Engineer: What is the target?

Analyst: A protein annotated as an aspartyl-tRNA amidotransferase, possibly just one domain of it, from the bacterial candidate phyla. The site is a helical surface mixing hydrophobic, polar and charged side chains.

Engineer: The target sequence is MSLLETLRIDMKTAIKAGNTDIVQILKIVLATIQNAQISSDKELTDTDIQKILRKETNKIEDSISQYSKMGRKDLVKSEKKDLEIMRKYLPELMNDKEIKEVVSKKITQLGVKDIKEIGKVMGVVMKELNGKADGNSVRNIVQEMLNNG

The starting design, a 92-residue minibinder, is MSRRFGYRYYRYAAAIRLLQDFSDSRYAQRYADLLQFAVDEGDEERAEELFDRALEVLSALVAASGDDGGPSLTPDDFRRFFEEDEERYLSQ

Predicted complex (target, then binder):
Amino acid sequence: MSLLETLRIDMKTAIKAGNTDIVQILKIVLATIQNAQISSDKELTDTDIQKILRKETNKIEDSISQYSKMGRKDLVKSEKKDLEIMRKYLPELMNDKEIKEVVSKKITQLGVKDIKEIGKVMGVVMKELNGKADGNSVRNIVQEMLNNG
Amino acid sequence: MSRRFGYRYYRYAAAIRLLQDFSDSRYAQRYADLLQFAVDEGDEERAEELFDRALEVLSALVAASGDDGGPSLTPDDFRRFFEEDEERYLSQ
């Protein structure tokens, strides 16, 4: 079952259950996906939709940061609930240990040992980990491994 | 004063007001709050980024309401709307 179908089914379920928090989020998510599909020449894949959902969660995380600066703990709490709903549809981001395992394999496969070649490593690693890991975490780990190696 | 943004201030204020009209949408209120906060701090780059996001949010909000007979509106449609409103203000 596709991610889009899952979102649509969960929206219908939330409407029947009267869960307005979930309905509000999924309405916007589905509309955003529809707008992106209209702009695309091809059918959006689950990976494409995951990227859209990831962008939306990044926006929620940004609002949490801003509401914290404003001293609005009530709005931070509300935004964190929205974030939890969105996480259901996204794979967990890889932790540093998992990222290190992938990076180590790619460094070995590429035969790279010099920090001067970090771009070569980042290109290959980010292509494989696209959407699965925090980009800054990946870069920091690659730098650490190339410097210690 | 809020004049740091020049004439772009008017489009941000208009977008904030329109987002606030979606009073039942936490999503709309989020972006109204964030854009207003960026404007109040004079953060020009952040305000323009949030304005672009507001155009997308407004388009999505209208699309979510589309079965009520309203026409579909793109982010570019909203941009043109705010730019025309701004021009009317500047021509006084």

How are changes to the binder judged?

Analyst: Each trial is compared with the parent, the best design so far. All structures and binding changes come from a computational model of the interface, not from measurement.

Engineer: The first trial combines p.Asp24Gln in a loop with p.Arg30Val in helix 2. The parent has no reliable placement on the target, so its contacts are unknown. Better or worse?

Analyst: Predicted to bind worse. Removing these charges leaves the placement uncertain, so contacts offer no explanation.

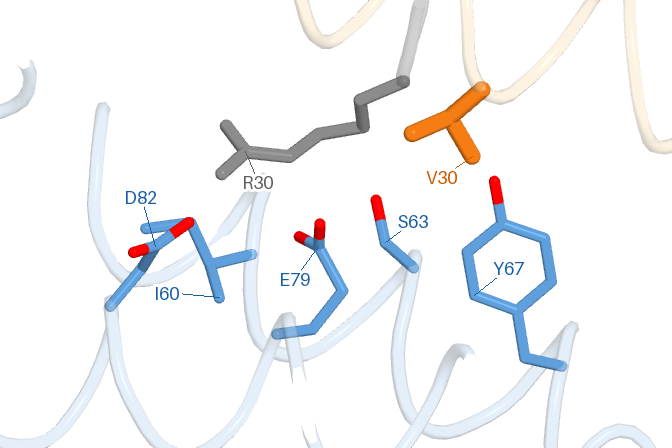
The p.Arg30Val change near target Ile60, Ser63, Tyr67, Glu79 and Asp82, with the old side chain gray, the new one orange and target residues blue. Here and below, any dashes link polar atoms that lie close in one sampled model; some don't hold up in repeat predictions, and the text doesn't count them.

Engineer: Are p.Arg26Gln and p.Leu34Arg, both in helix 2, affinity-enhancing or affinity-reducing?

Analyst: Expected to be reducing. Shifting a positive charge along the helix yields no dependable pose.

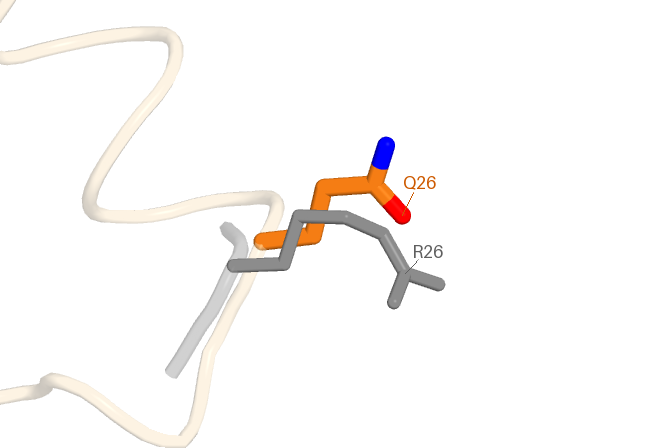
The p.Arg26Gln change, with the old binder overlaid on the new pose and no target residue close enough to draw.

Engineer: Does binding rise after p.Ala60His and p.Ala64Trp in helix 3?

Analyst: No, it is predicted to fall. Both add bulky rings, but with the pose unresolved I cannot point to a clash.

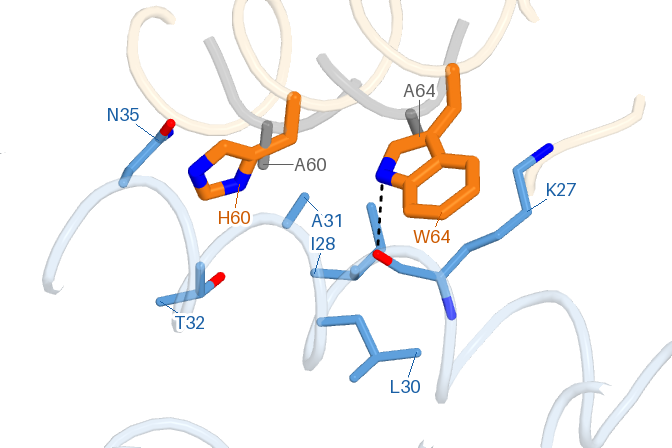
The p.Ala60His and p.Ala64Trp changes near target Lys27, Ile28, Ala31 and Asn35.

Engineer: Would p.Arg30Ile alone bind better or worse?

Analyst: Worse, in the model, and still without a trustworthy placement. Both branched hydrophobic replacements appear in losing designs, hinting that the arginine's charge or reach matters.

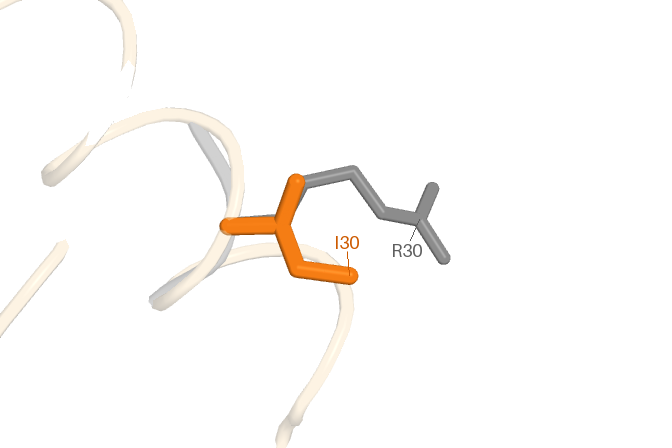
The p.Arg30Ile change, with the old binder overlaid on the new pose and no target residue within drawing range.

Engineer: Is p.Arg26Gln by itself enhancing or reducing?

Analyst: Expected to be reducing. Glutamine can hydrogen-bond but lacks the charge, which may matter, though the pose remains uncertain.

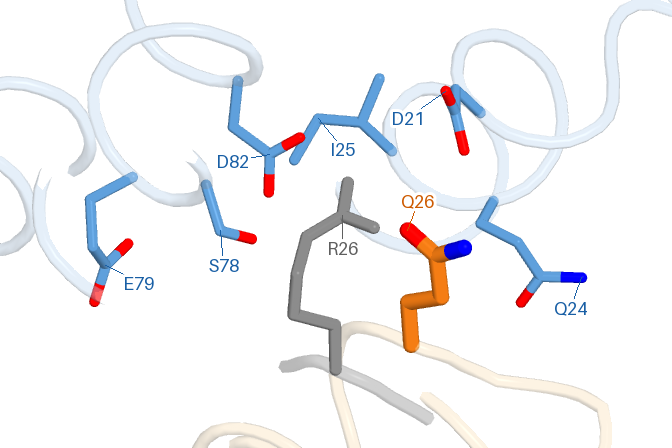
The p.Arg26Gln change near target Asp21, Gln24 and Asp82.

Engineer: Does binding rise with p.Arg46Ile and p.Ala64Asp in helix 3?

Analyst: No, predicted binding falls. The binder becomes more negative, but no reliable contacts emerge to explain the loss.

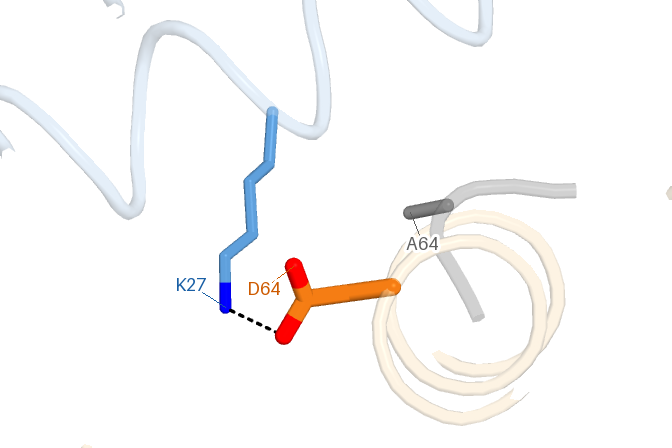
The p.Ala64Asp change beside target Lys27.

Engineer: Would p.Leu34Gln with p.Phe37Val, in helix 2, do better or worse?

Analyst: Worse, by prediction. Both reduce hydrophobic surface, a possible cause that the unsettled pose cannot confirm.

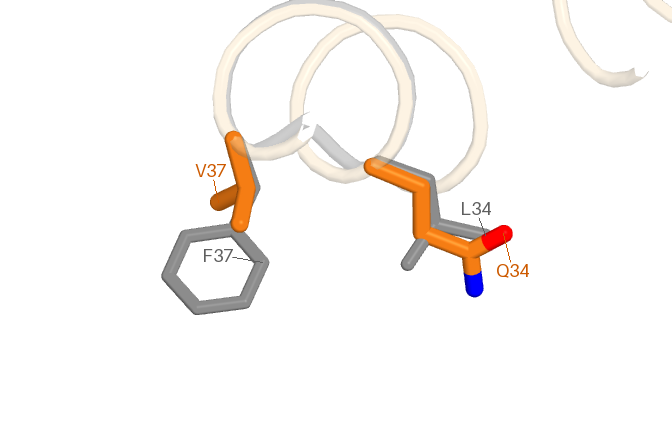
The p.Leu34Gln and p.Phe37Val changes, with the old binder overlaid on the new pose and no target residue near enough to show.

Engineer: The parent is still the starting design, so Arg53 in helix 3 has no known partners. Is p.Arg53Trp enhancing or reducing?

Analyst: Expected to be enhancing, and this becomes the parent. A credible pose appears, with the tryptophan against target Lys59 and Asp62. Its broad ring probably suits the lysine's hydrocarbon stem, where arginine would bring a like charge.

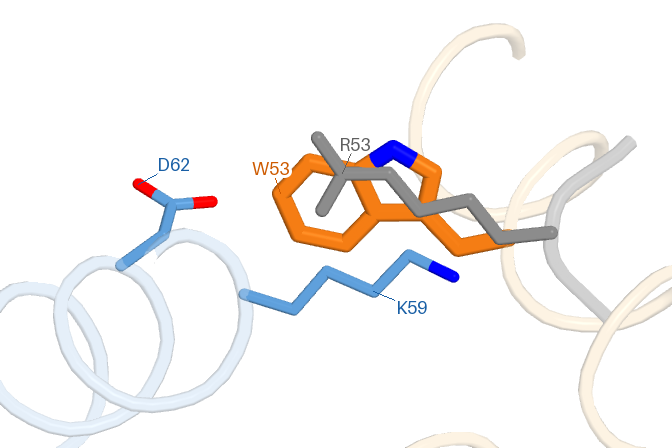
The p.Arg53Trp change beside target Lys59 and Asp62.

Engineer: Next come p.Tyr31Phe and p.Ala64Ile. Binder Tyr31 grazes target Lys59, and Ala64 rests against target Lys27. Does binding rise?

Analyst: No, it falls in the model, and the pose becomes unreliable again. The lost hydroxyl or the added bulk could be responsible.

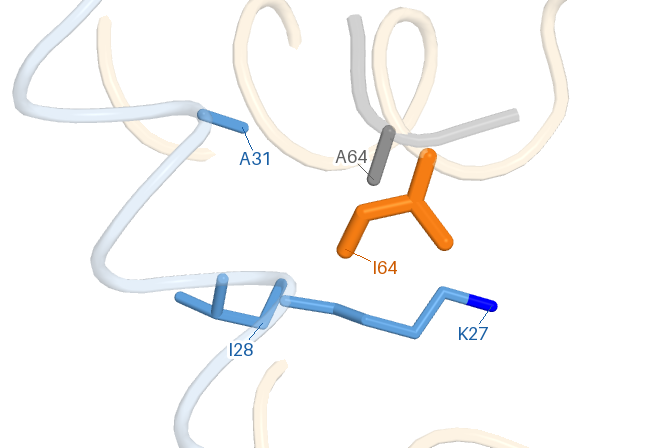
The p.Ala64Ile change near target Lys27, Ile28 and Ala31.

Engineer: Take p.Trp53Tyr with p.Ala60Leu. The tryptophan lies against target Lys59 and Asp62, the alanine against target Ala31. Better or worse?

Analyst: Predicted to be worse. Tyrosine keeps only Lys59, while leucine spreads over target Lys27, Ile28 and Ala31. Binder Leu34 and Leu50 gain packing, but Arg26 and Ser59 lose hydrogen bonds to target Gln24 and Asn35, and binder Glu56 loses its salt bridge to target Lys55. The binder may be shifting at the expense of polar contacts.

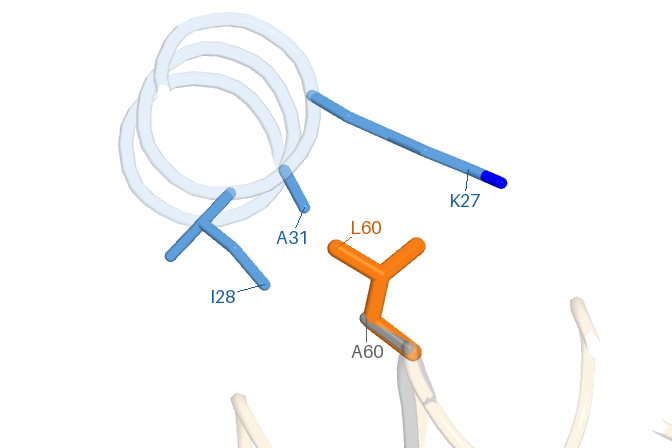
The p.Ala60Leu change near target Lys27, Ile28 and Ala31, with the old binder overlaid on the new pose.

Engineer: Now p.Arg26Asn and p.Leu61Phe. The arginine forms salt bridges with target Asp21 and Asp82 and hydrogen-bonds to target Gln24. The leucine meets target Ile28. Enhancing or reducing?

Analyst: Expected to be reducing. Phenylalanine keeps Ile28, but asparagine merely brushes target Ser78. Binder Glu56 also loses target Lys55, despite new contacts from binder Leu34 and Ala64. The lost salt bridges are the likely cost, consistent with the earlier glutamine result at position 26.

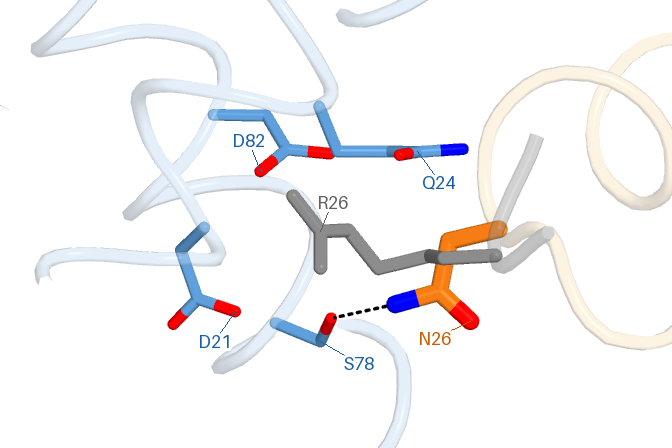
The p.Arg26Asn change near target Asp21, Gln24, Ser78 and Asp82.

Engineer: Binder Tyr27 sits against target Ile25 and Ile28, and Ala60 against target Ala31. Does binding rise after p.Tyr27Met and p.Ala60Lys?

Analyst: No, predicted binding falls sharply, and no dependable pose survives. A long, charged lysine may fit poorly in the alanine's place, though the methionine could contribute.

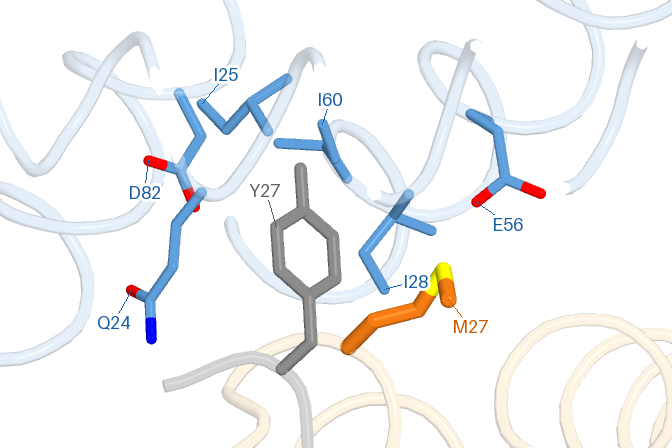
The p.Tyr27Met change near target Ile25, Ile28 and Asp82.

Engineer: Consider p.Leu50Phe and p.Ala63Leu in helix 3. Leu50 has no persistent target contact, and Ala63 only skims target Ala31 and Asn35. Better or worse?

Analyst: Better, by prediction, and both carry forward. Phenylalanine just reaches target Asp62, while the new leucine settles against target Ala31 and Gln34. It plausibly fills space that alanine leaves open, but neither change is tested alone.

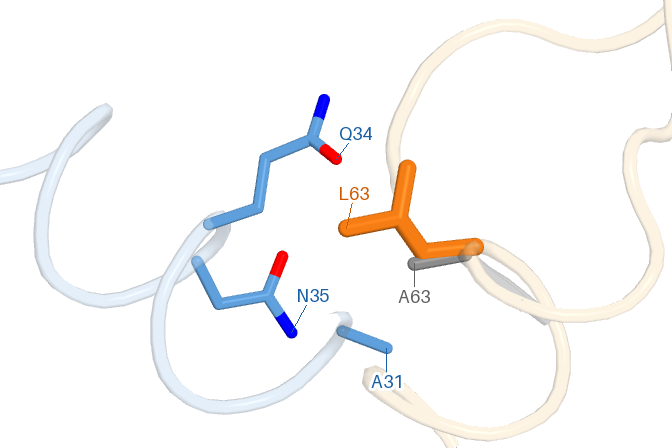
The p.Ala63Leu change near target Ala31, Gln34 and Asn35.

Engineer: What about p.Tyr27Glu and p.Gln29Arg? The tyrosine covers target Ile25 and Ile28, and the glutamine lightly touches target Tyr67 and Leu75. Enhancing or reducing?

Analyst: Expected to be enhancing, so both join the parent. Glutamate keeps only Ile28 and sits near the like charge of target Asp82, while arginine makes the same faint contacts as glutamine. Binder Arg26 gains a hydrogen bond to the backbone of target Asp21. That may help, but the contacts do not really explain the gain.

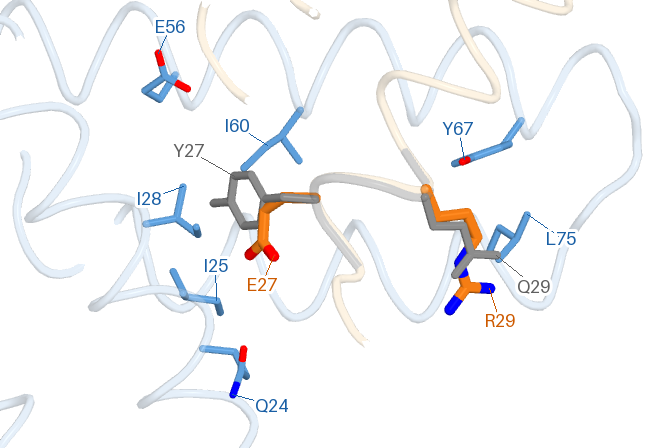
The p.Tyr27Glu and p.Gln29Arg changes near target Ile25, Ile28, Tyr67 and Leu75.

Engineer: Trp53 still rests against target Lys59 and Asp62. Does binding rise with p.Trp53Tyr alone?

Analyst: No, it is predicted to fall. Tyrosine contacts target Lys55 and Lys59 but loses Asp62. Binder Tyr31 gains a hydrogen bond to target Glu56, and binder Leu34 reaches target Asp62, without making up the difference. Tryptophan's larger ring probably covers this patch better.

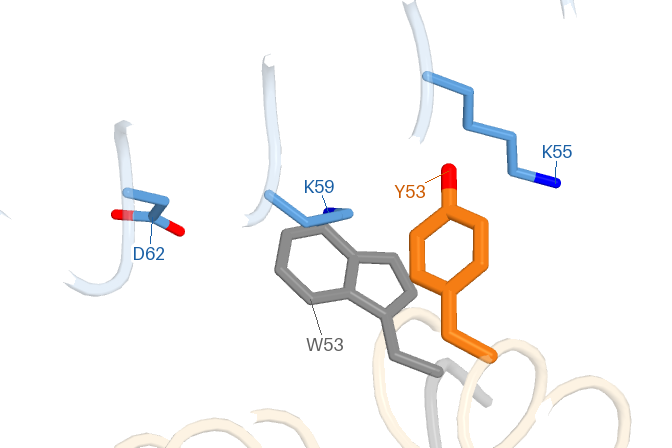
The p.Trp53Tyr change near target Lys55, Lys59 and Asp62.

Engineer: From the same parent, pair p.Trp53Tyr with p.Gly69Pro, at a loop glycine with no lasting target contact. Better or worse?

Analyst: Far worse, in the model. Tyrosine now retains target Lys59 and Asp62 and even hydrogen-bonds to the latter, while proline makes no steady contact, so contacts do not explain the drop. Since tyrosine alone costs less, proline may be straining the loop.

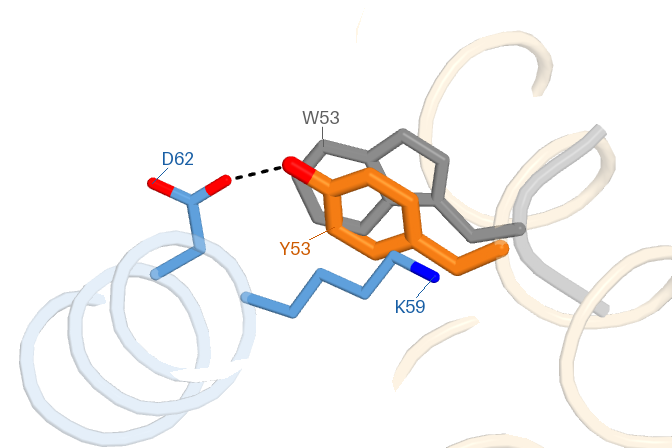
The p.Trp53Tyr change beside target Lys59 and Asp62.

Engineer: Which design is best overall?

Analyst: The one carrying p.Tyr27Glu, p.Gln29Arg, p.Leu50Phe, p.Arg53Trp and p.Ala63Leu. It is predicted to bind far better than the start, with a confidently modelled interface.

Its sequence is MSRRFGYRYYRYAAAIRLLQDFSDSREARRYADLLQFAVDEGDEERAEEFFDWALEVLSALVLASGDDGGPSLTPDDFRRFFEEDEERYLSQ

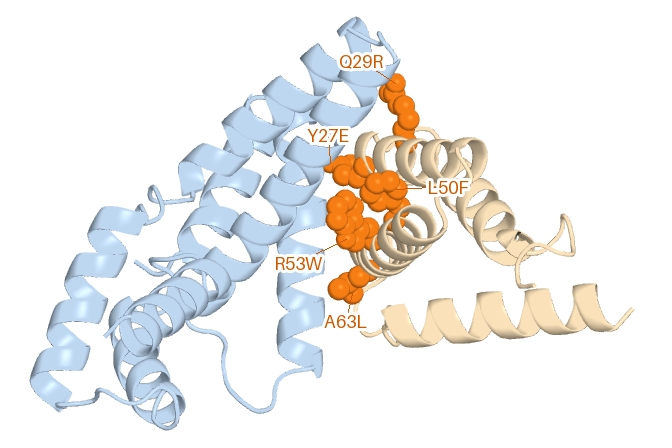
The final complex, with the target pale blue, the binder pale orange and side chains that differ from the start as orange spheres.

Engineer: What does this target want from a binder?

Analyst: The predictions favor long, positive side chains on helix 2: Arg26 pairs with target Asp21 and Asp82, and Arg30 with target Glu79 and Asp82. Further along, hydrophobic Leu34 and Phe37 cover target Ser63, Gln66 and Met70, while binder Asp33 hydrogen-bonds to target Tyr67.

On helix 3, they favor tryptophan at 53, against target Lys59 and Asp62, the only gain traced to a single change. Binder Glu56 forms salt bridges with target Lys55 and Lys59, and binder Ser59 hydrogen-bonds to target Asn35. Leu61 and Leu63 supply hydrophobic contact with target Ile28 and Ala31, flanked by small alanines at 60 and 64.

They disfavor neutral replacements for binder Arg26 or Arg30, and tyrosine at 53. Larger residues at 60 or 64, less hydrophobic ones at 34 and 37, and proline at 69 also look risky, although those appear only in paired changes.